Mutating a minibinder against an archaeal putative zinc protease

The target is a putative ATP-dependent zinc protease domain-containing protein from Candidatus Woesearchaeota archaeon: MEKRAVYKGKSVVGLVEDVTVFGKNKGKKLRARIDTGATKSSIDKDLVKELGIGPVIGKRWVKSAHGTTLRPVVKIKIKLSKRKMNYKFTIADRKHMRYKILIGQNILQKHFLIDPSK

The starting design is a 65-residue minibinder: MTPFQKELTRLFDLADRVGYSKRIRQAIIDLLDRYHNAGKLSKGARDFSLFHNPLLAKQAREAAQ

Folding the sequences together gives this model.
Amino acid sequence: MEKRAVYKGKSVVGLVEDVTVFGKNKGKKLRARIDTGATKSSIDKDLVKELGIGPVIGKRWVKSAHGTTLRPVVKIKIKLSKRKMNYKFTIADRKHMRYKILIGQNILQKHFLIDPSK
Amino acid sequence: MTPFQKELTRLFDLADRVGYSKRIRQAIIDLLDRYHNAGKLSKGARDFSLFHNPLLAKQAREAAQ
Repeated sequence: MEKRAVYKGKSVVGLVEDVTVFGKNKGKKLRARIDTGATKSSIDKDLVKELGIGPVIGKRWVKSAHGTTLRPVVKIKIKLSKRKMNYKFTIADRKHMRYKILIGQNILQKHFLIDPSK
Repeated sequence: MTPFQKELTRLFDLADRVGYSKRIRQAIIDLLDRYHNAGKLSKGARDFSLFHNPLLAKQAREAAQ
């Protein structure tokens, strides 16, 4: 059966999706983890530097499996499942993680539904 | 929040409000080093906190030389 791309006006995403991240002068397409267990979205600090993303618009304490850190917050334009919009991301150290971008609840709750079989 | 979290937040908020002077940057570095040396803050978390401002990382590097 074909996978549903849209349901009741919302885009359907799986557990991993292509995301285009738009920086100051360039964009980069990469695979992002879709994580319903994460309240906040995050992006690796080295990718932020590479793409010239900023300014920092806030700071948040974020608890993770590896501890609690004070993370800068940035607003980033991304394209996810044909939706190109600005969203808040925390900057994290993800150099040892498989995915440099994690899409959390702050993004998923707006225009997306999750289908783990997709 | 822990006492560390309260103090670090206060120093970064101060720096954002009045600027990242050498004195304020040193206060941030000293706080981070105090908790790291006490075994209450990992090296990774200490180093990550320095990325909040480019002059912090530079000053911490220079102080270690």

The site spans target strands (K59, W61, T68 to P72, I91, A92), loops (P55, V56, D93) and the helical residues K45 and K49. Binder helix 1 lies against target W61, K59 and L70, while helix 3 covers the area around target P72. All structures and effects on binding here are computed, resting on a model's assessment of the interface rather than on measurement. Each round mutates the template, the best binder design so far.

1. Binder F51, in helix 3, rests against target K45. Does F51W make binding tighter or looser? Prediction: Tighter, and this variant becomes the template. W51 keeps target K45 and adds P72 and I91, probably because the larger ring spans more of this nonpolar patch.

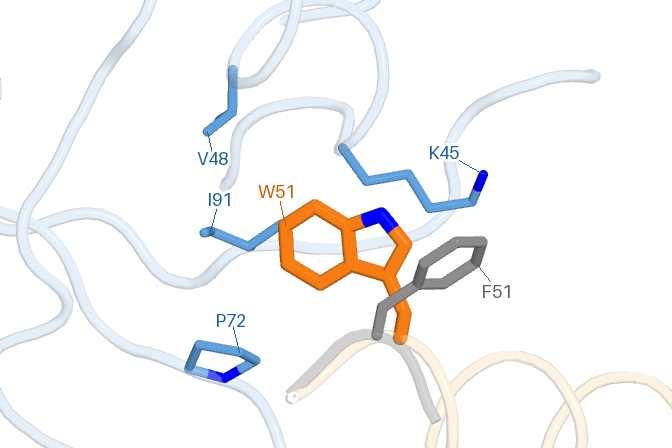
F51W beside target K45, V48, P72 and I91, with the old side chain gray, the new one orange and target residues blue. These views use one predicted model apiece and draw its polar contacts as dashes; the text follows the consensus of the predictions, so the two can differ.

2. Binder Q5, in helix 1, lies against target W61. Does Q5S improve, impair or maintain binding? Prediction: It likely impairs binding severely. The model cannot place the binder reliably, so the new contacts are unknown. Serine may be too short to cover the tryptophan ring.

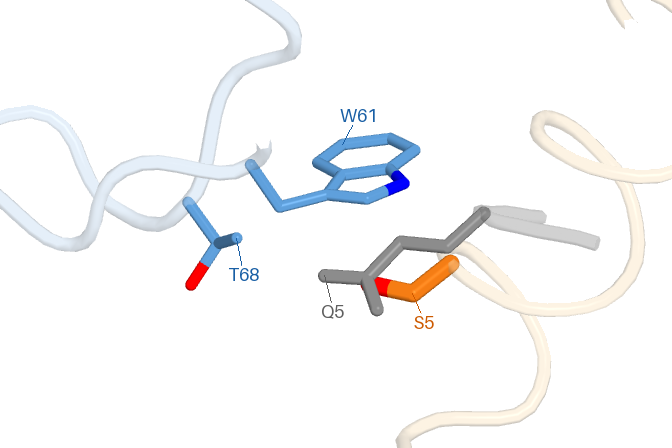
Q5S with target W61 and T68.

3. Binder H52, in helix 3, contacts target K59, L70 and P72 and hydrogen-bonds to the L70 backbone. How is binding affected by H52V? Prediction: Very negatively. The binder adopts a different pose, with V52 only grazing target I114. Valine's side chain cannot form the hydrogen bond, which may help position this template.

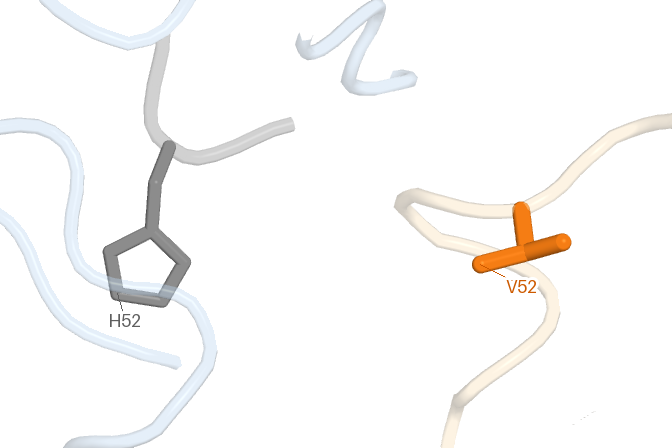
H52V, with the old binder overlaid on the new pose and no target residue near enough to draw.

4. In binder helix 3, A45 brushes target T69, and W51 meets target K45, P72 and I91. If only improvements are kept, does A45Y+W51F qualify? Prediction: It doesn't; binding goes down. The binder sits differently, with Y45 hydrogen-bonded to target Q105 and F51 against target T36 and Q105. Added bulk at 45, the smaller ring at 51, or both could be responsible.

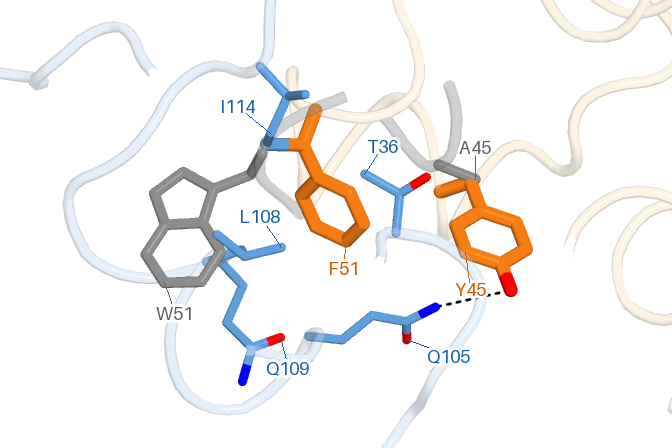
A45Y+W51F near target T36, Q105, L108, Q109 and I114, with the old binder overlaid on the new pose.

5. Binder D13 and V18, in helix 1, have no lasting contact with the target. How does binding shift, if at all, with D13N+V18T? Prediction: It shifts upward, and both mutations join the template. One removes a charge and the other adds a hydroxyl, but neither new residue engages the target, so contacts do not explain the gain.

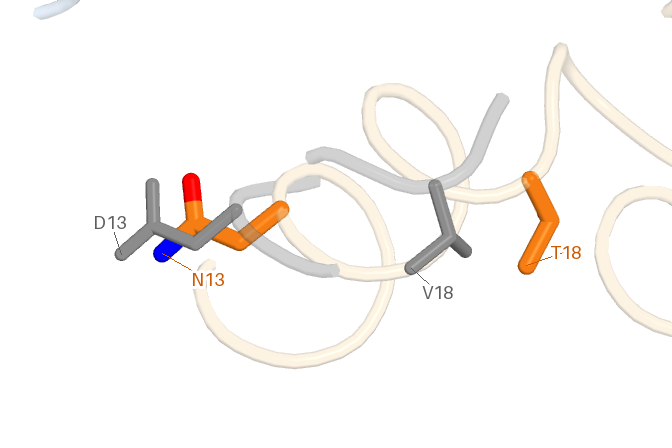
D13N+V18T, with no target residue near enough to draw.

6. Binder Q5 leans on target W61, and binder A45 lightly touches target T69. Would Q5I+A45H be a step backward? Prediction: Yes, binding worsens greatly. No dependable pose emerges. Isoleucine removes a polar amide and histidine adds bulk, but their effects cannot be separated.

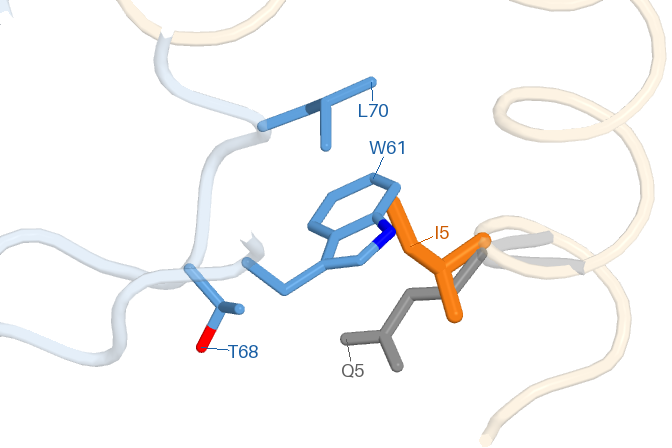
Q5I overlaid on the template's pose, near target W61, T68 and L70.

7. Binder W51 sits against target K45, P72 and I91. Does W51F alone bind more tightly or more loosely than the template? Prediction: Much more loosely. F51 retains target K45 and I91 but loses P72, while binder H52 picks up target R71. As in round 1, the broader tryptophan ring appears to fill this patch better.

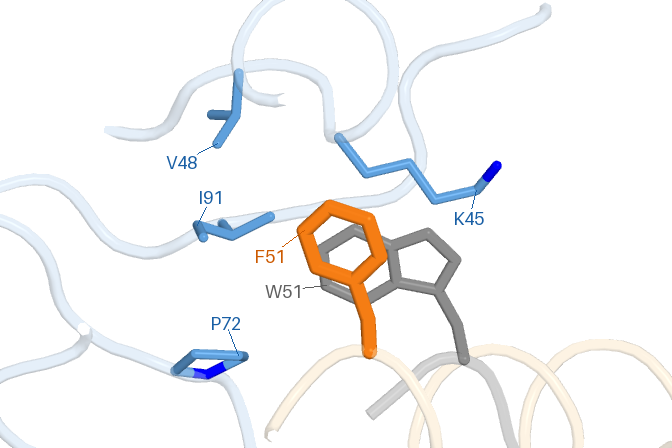
W51F with target K45, V48, P72 and I91.

8. Binder A45 just reaches target T69. Does A45K improve, impair or maintain binding? Prediction: It likely impairs binding badly. The model finds no convincing placement. A long, positive side chain may crowd the target segment from K63 to T69, or be repelled by that lysine.

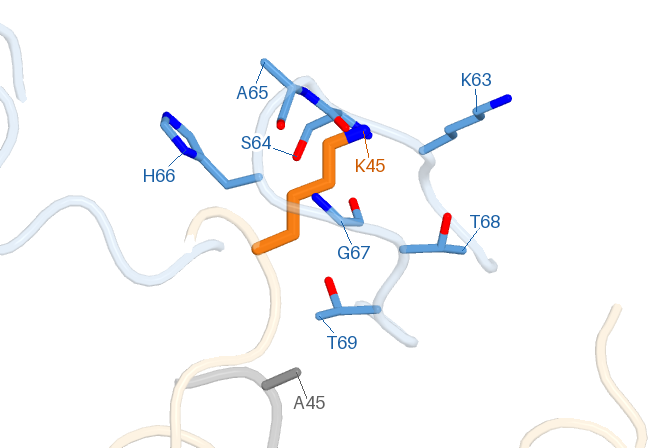
A45K overlaid on the template's pose, beside target K63 through T69.

9. Binder K22, in helix 2, makes no stable target contact, and binder A45 skims target T69. How is binding affected by K22E+A45K? Prediction: Very negatively. The pose is again uncertain. A45K alone suffices for a large predicted loss, and reversing the charge at 22 does not rescue it.

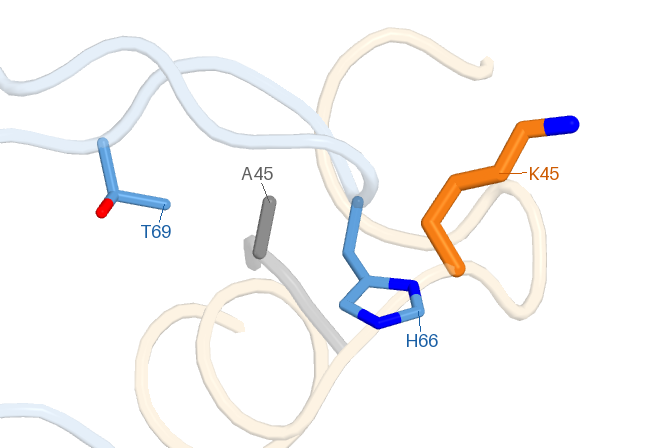
A45K overlaid on the template's pose, near target H66 and T69.

10. Binder H52 touches target K59, L70 and P72, with a hydrogen bond to the L70 backbone. On the template that now carries N13 and T18, does H52V qualify as an improvement? Prediction: It doesn't; binding drops sharply. V52 keeps only target P72, the pose shifts, and binder F48 loses target T69. This template also seems to depend on histidine's wider reach and hydrogen bond.

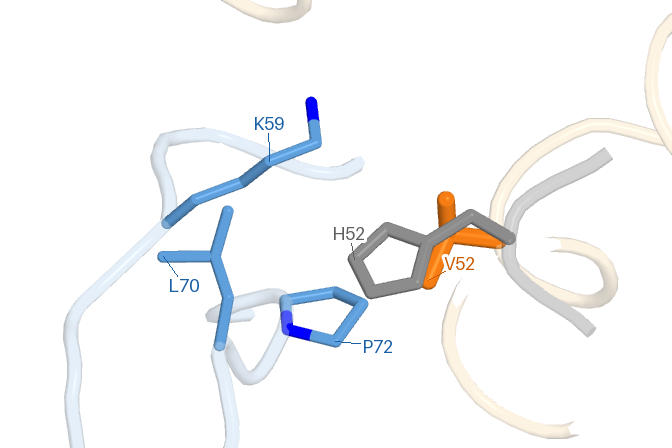
H52V with target K59, L70 and P72.

11. Binder M1, in the opening loop, grazes target W61, and binder Q5 rests on the same residue. How does binding shift with M1F+Q5W? Prediction: It shifts far downward. The binder has no reliable placement. Aromatic rings can stack on tryptophan, but these may lack room; neither mutation is tested alone.

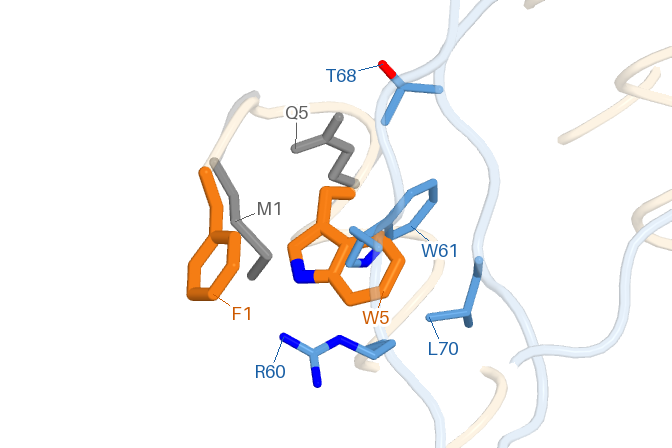
M1F+Q5W overlaid on the template's pose, near target R60, W61, T68 and L70.

12. Binder F48, in helix 3, nestles among target K45, T69, R71, P72, I91 and A92, while binder H52 meets target K59, L70 and P72. Would F48T+H52Q be a step backward? Prediction: Yes, a large one. The model settles on no trustworthy pose. Replacing both rings with polar, nonaromatic side chains probably strips away central packing, though each mutation's share is unknown.

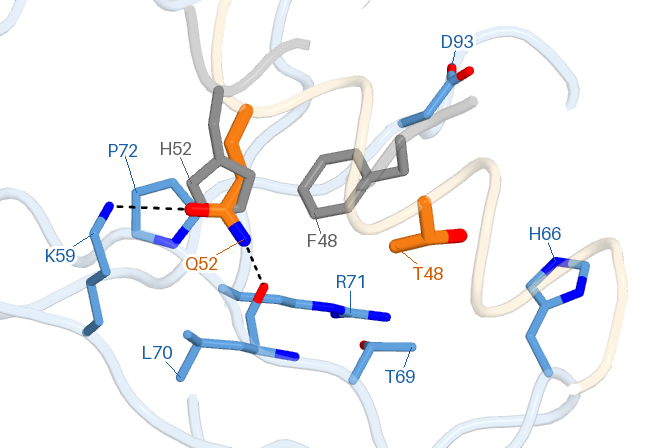
F48T+H52Q with target residues including K59, T69, L70, R71 and P72.

13. Binder Q5 lies on target W61. Does Q5L tighten or loosen binding? Prediction: It loosens binding greatly. No clear pose results. Leucine is close to glutamine in size, so the position may need the amide's polarity or shape as well as its reach.

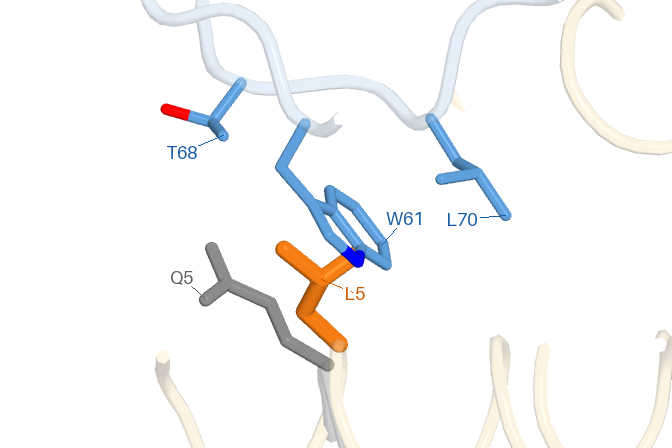
Q5L overlaid on the template's pose, near target W61, T68 and L70.

14. Binder N37, in helix 2, and N53, in helix 3, lack consistent target contacts. Does N37R+N53L improve, impair or maintain binding? Prediction: It likely improves binding, and the template takes both mutations. Neither new residue holds the target directly. However, binder L55 and L56 now meet target V56, and binder Q59 meets target P55, while binder H52 lets go of target K59. The pair may act indirectly, settling the end of helix 3 against the target loop.

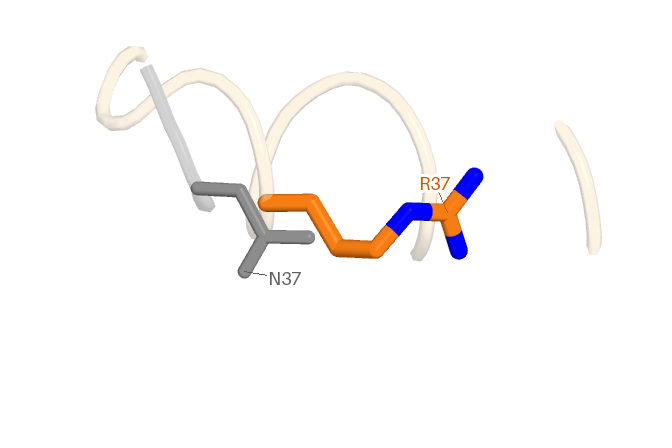
N37R, with no target residue near enough to draw.

15. In binder helix 3, A45 brushes target T69 and L56 presses against target V56. How is binding affected by A45N+L56N? Prediction: Negatively. Binder N45 rests on target T69 and hydrogen-bonds to the target H66 backbone, but binder N56 only skims target V56 and K59. The lost nonpolar packing may outweigh the new bond.

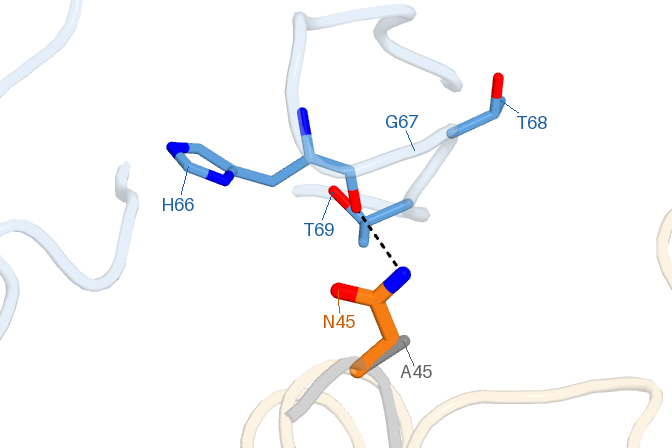
A45N with target H66, G67, T68 and T69.

16. Binder S49, in helix 3, has no persistent target contact, while binder H52 touches target P72 and hydrogen-bonds to the target L70 backbone. Does S49T+H52V qualify as an improvement? Prediction: It qualifies; binding goes up, and both mutations enter the template. Binder T49 makes no firm contact and V52 keeps only target P72, so their contacts do not explain the gain. Unlike in rounds 3 and 10, valine is tolerated, perhaps because of T49 or because the contacts gained in round 14 make histidine dispensable.

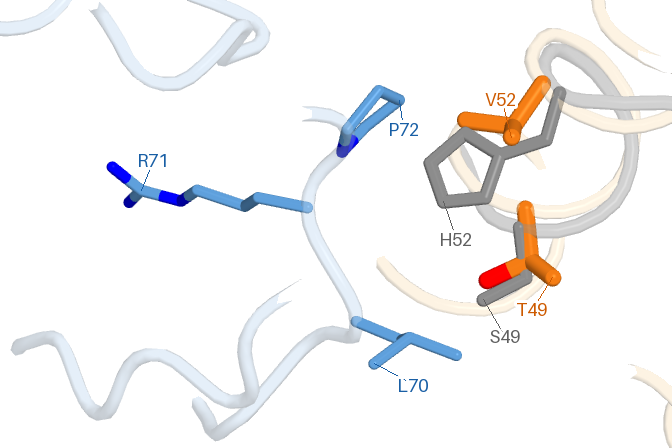
S49T+H52V with target L70, R71 and P72.

17. Binder D16, in helix 1, forms a salt bridge with target K59, and binder A45 grazes target T69. How does binding shift with D16K+A45G? Prediction: It shifts steeply downward. K16 loses the bridge, while G45 still grazes target T69. Putting a positive charge near target K59 is a likely cause, although glycine may also destabilize helix 3.

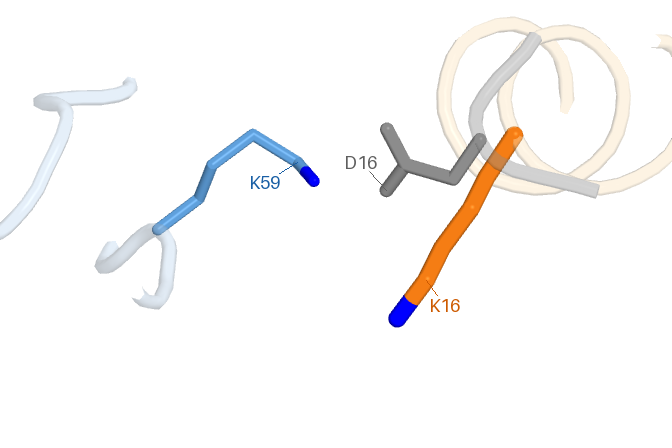
D16K with target K59.

18. Binder H36, in helix 2, and G44, in helix 3, make no regular contact with the target. Would H36Y+G44S be a step backward? Prediction: No, more like standing still, and the template is unchanged. Y36 stays off the target and S44 only brushes target H66, suggesting that both are peripheral.

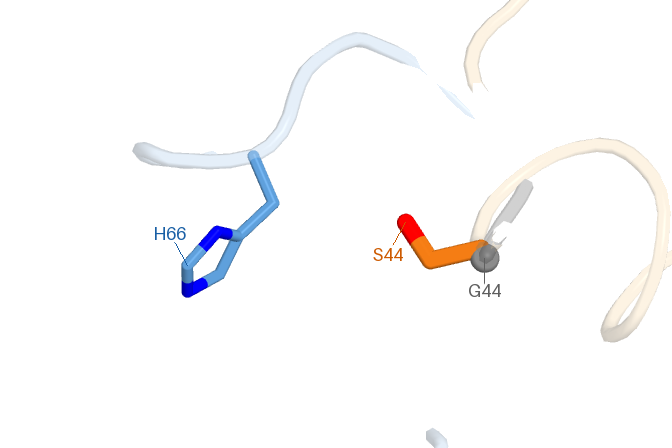
G44S with target H66.

19. Binder A45 lightly touches target T69, and binder L56 lies against target V56 and K59. Does A45T+L56M bind more tightly or more loosely than the template? Prediction: More loosely, so the template stays. T45 sits more firmly on target T69, while M56 keeps target V56 but loses K59. Flexible methionine may fit less well than leucine, or branched threonine may suit the helix less than alanine.

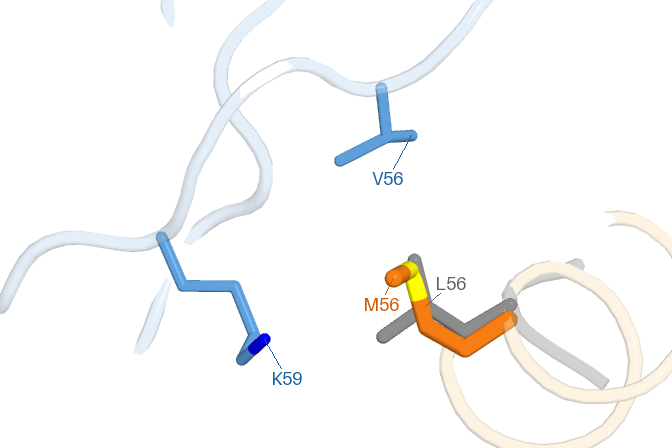
L56M with target V56 and K59.

The best design comes from round 16 and carries D13N+V18T+N37R+S49T+F51W+H52V+N53L. Its interface is modelled with confidence, and it is predicted to bind far better than the starting design.

Final sequence: MTPFQKELTRLFNLADRTGYSKRIRQAIIDLLDRYHRAGKLSKGARDFTLWVLPLLAKQAREAAQ

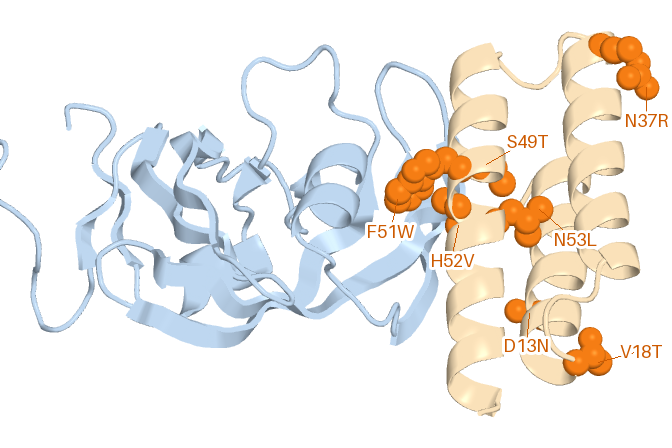
The final complex, with the target pale blue, the binder pale orange and side chains that differ from the start as orange spheres.

What does this target want from a binder? On helix 1, the predictions favor Q5 and L8 against target W61, T9 hydrogen-bonded to that tryptophan, aromatic F12 over target K59 and L70, and acidic D16 paired with target K59. Binder positions 8, 9 and 12 are never mutated, so their case rests on modelled contacts alone.

On helix 3, they favor two large aromatics: F48 among target K45, R71, P72, I91 and A92, and W51, which ends up against target K45, K49 and I91. Binder L56 adds nonpolar packing on target V56 and K59, and polar binder Q59 meets target P55 and hydrogen-bonds to the target V56 backbone. Position 52 depends on context, with histidine preferred in the earlier templates and valine succeeding only in the design that also has R37, T49 and L53. Mutations outside the contact surface can therefore matter too.

The predictions argue against serine or leucine at binder position 5, lysine at 45 and phenylalanine at 51. Small alanine is the safest choice at 45, though most alternatives appear only in pairs. Paired mutations likewise suggest avoiding a positive charge at 16, loss of the ring at 48 and replacement of leucine at 56.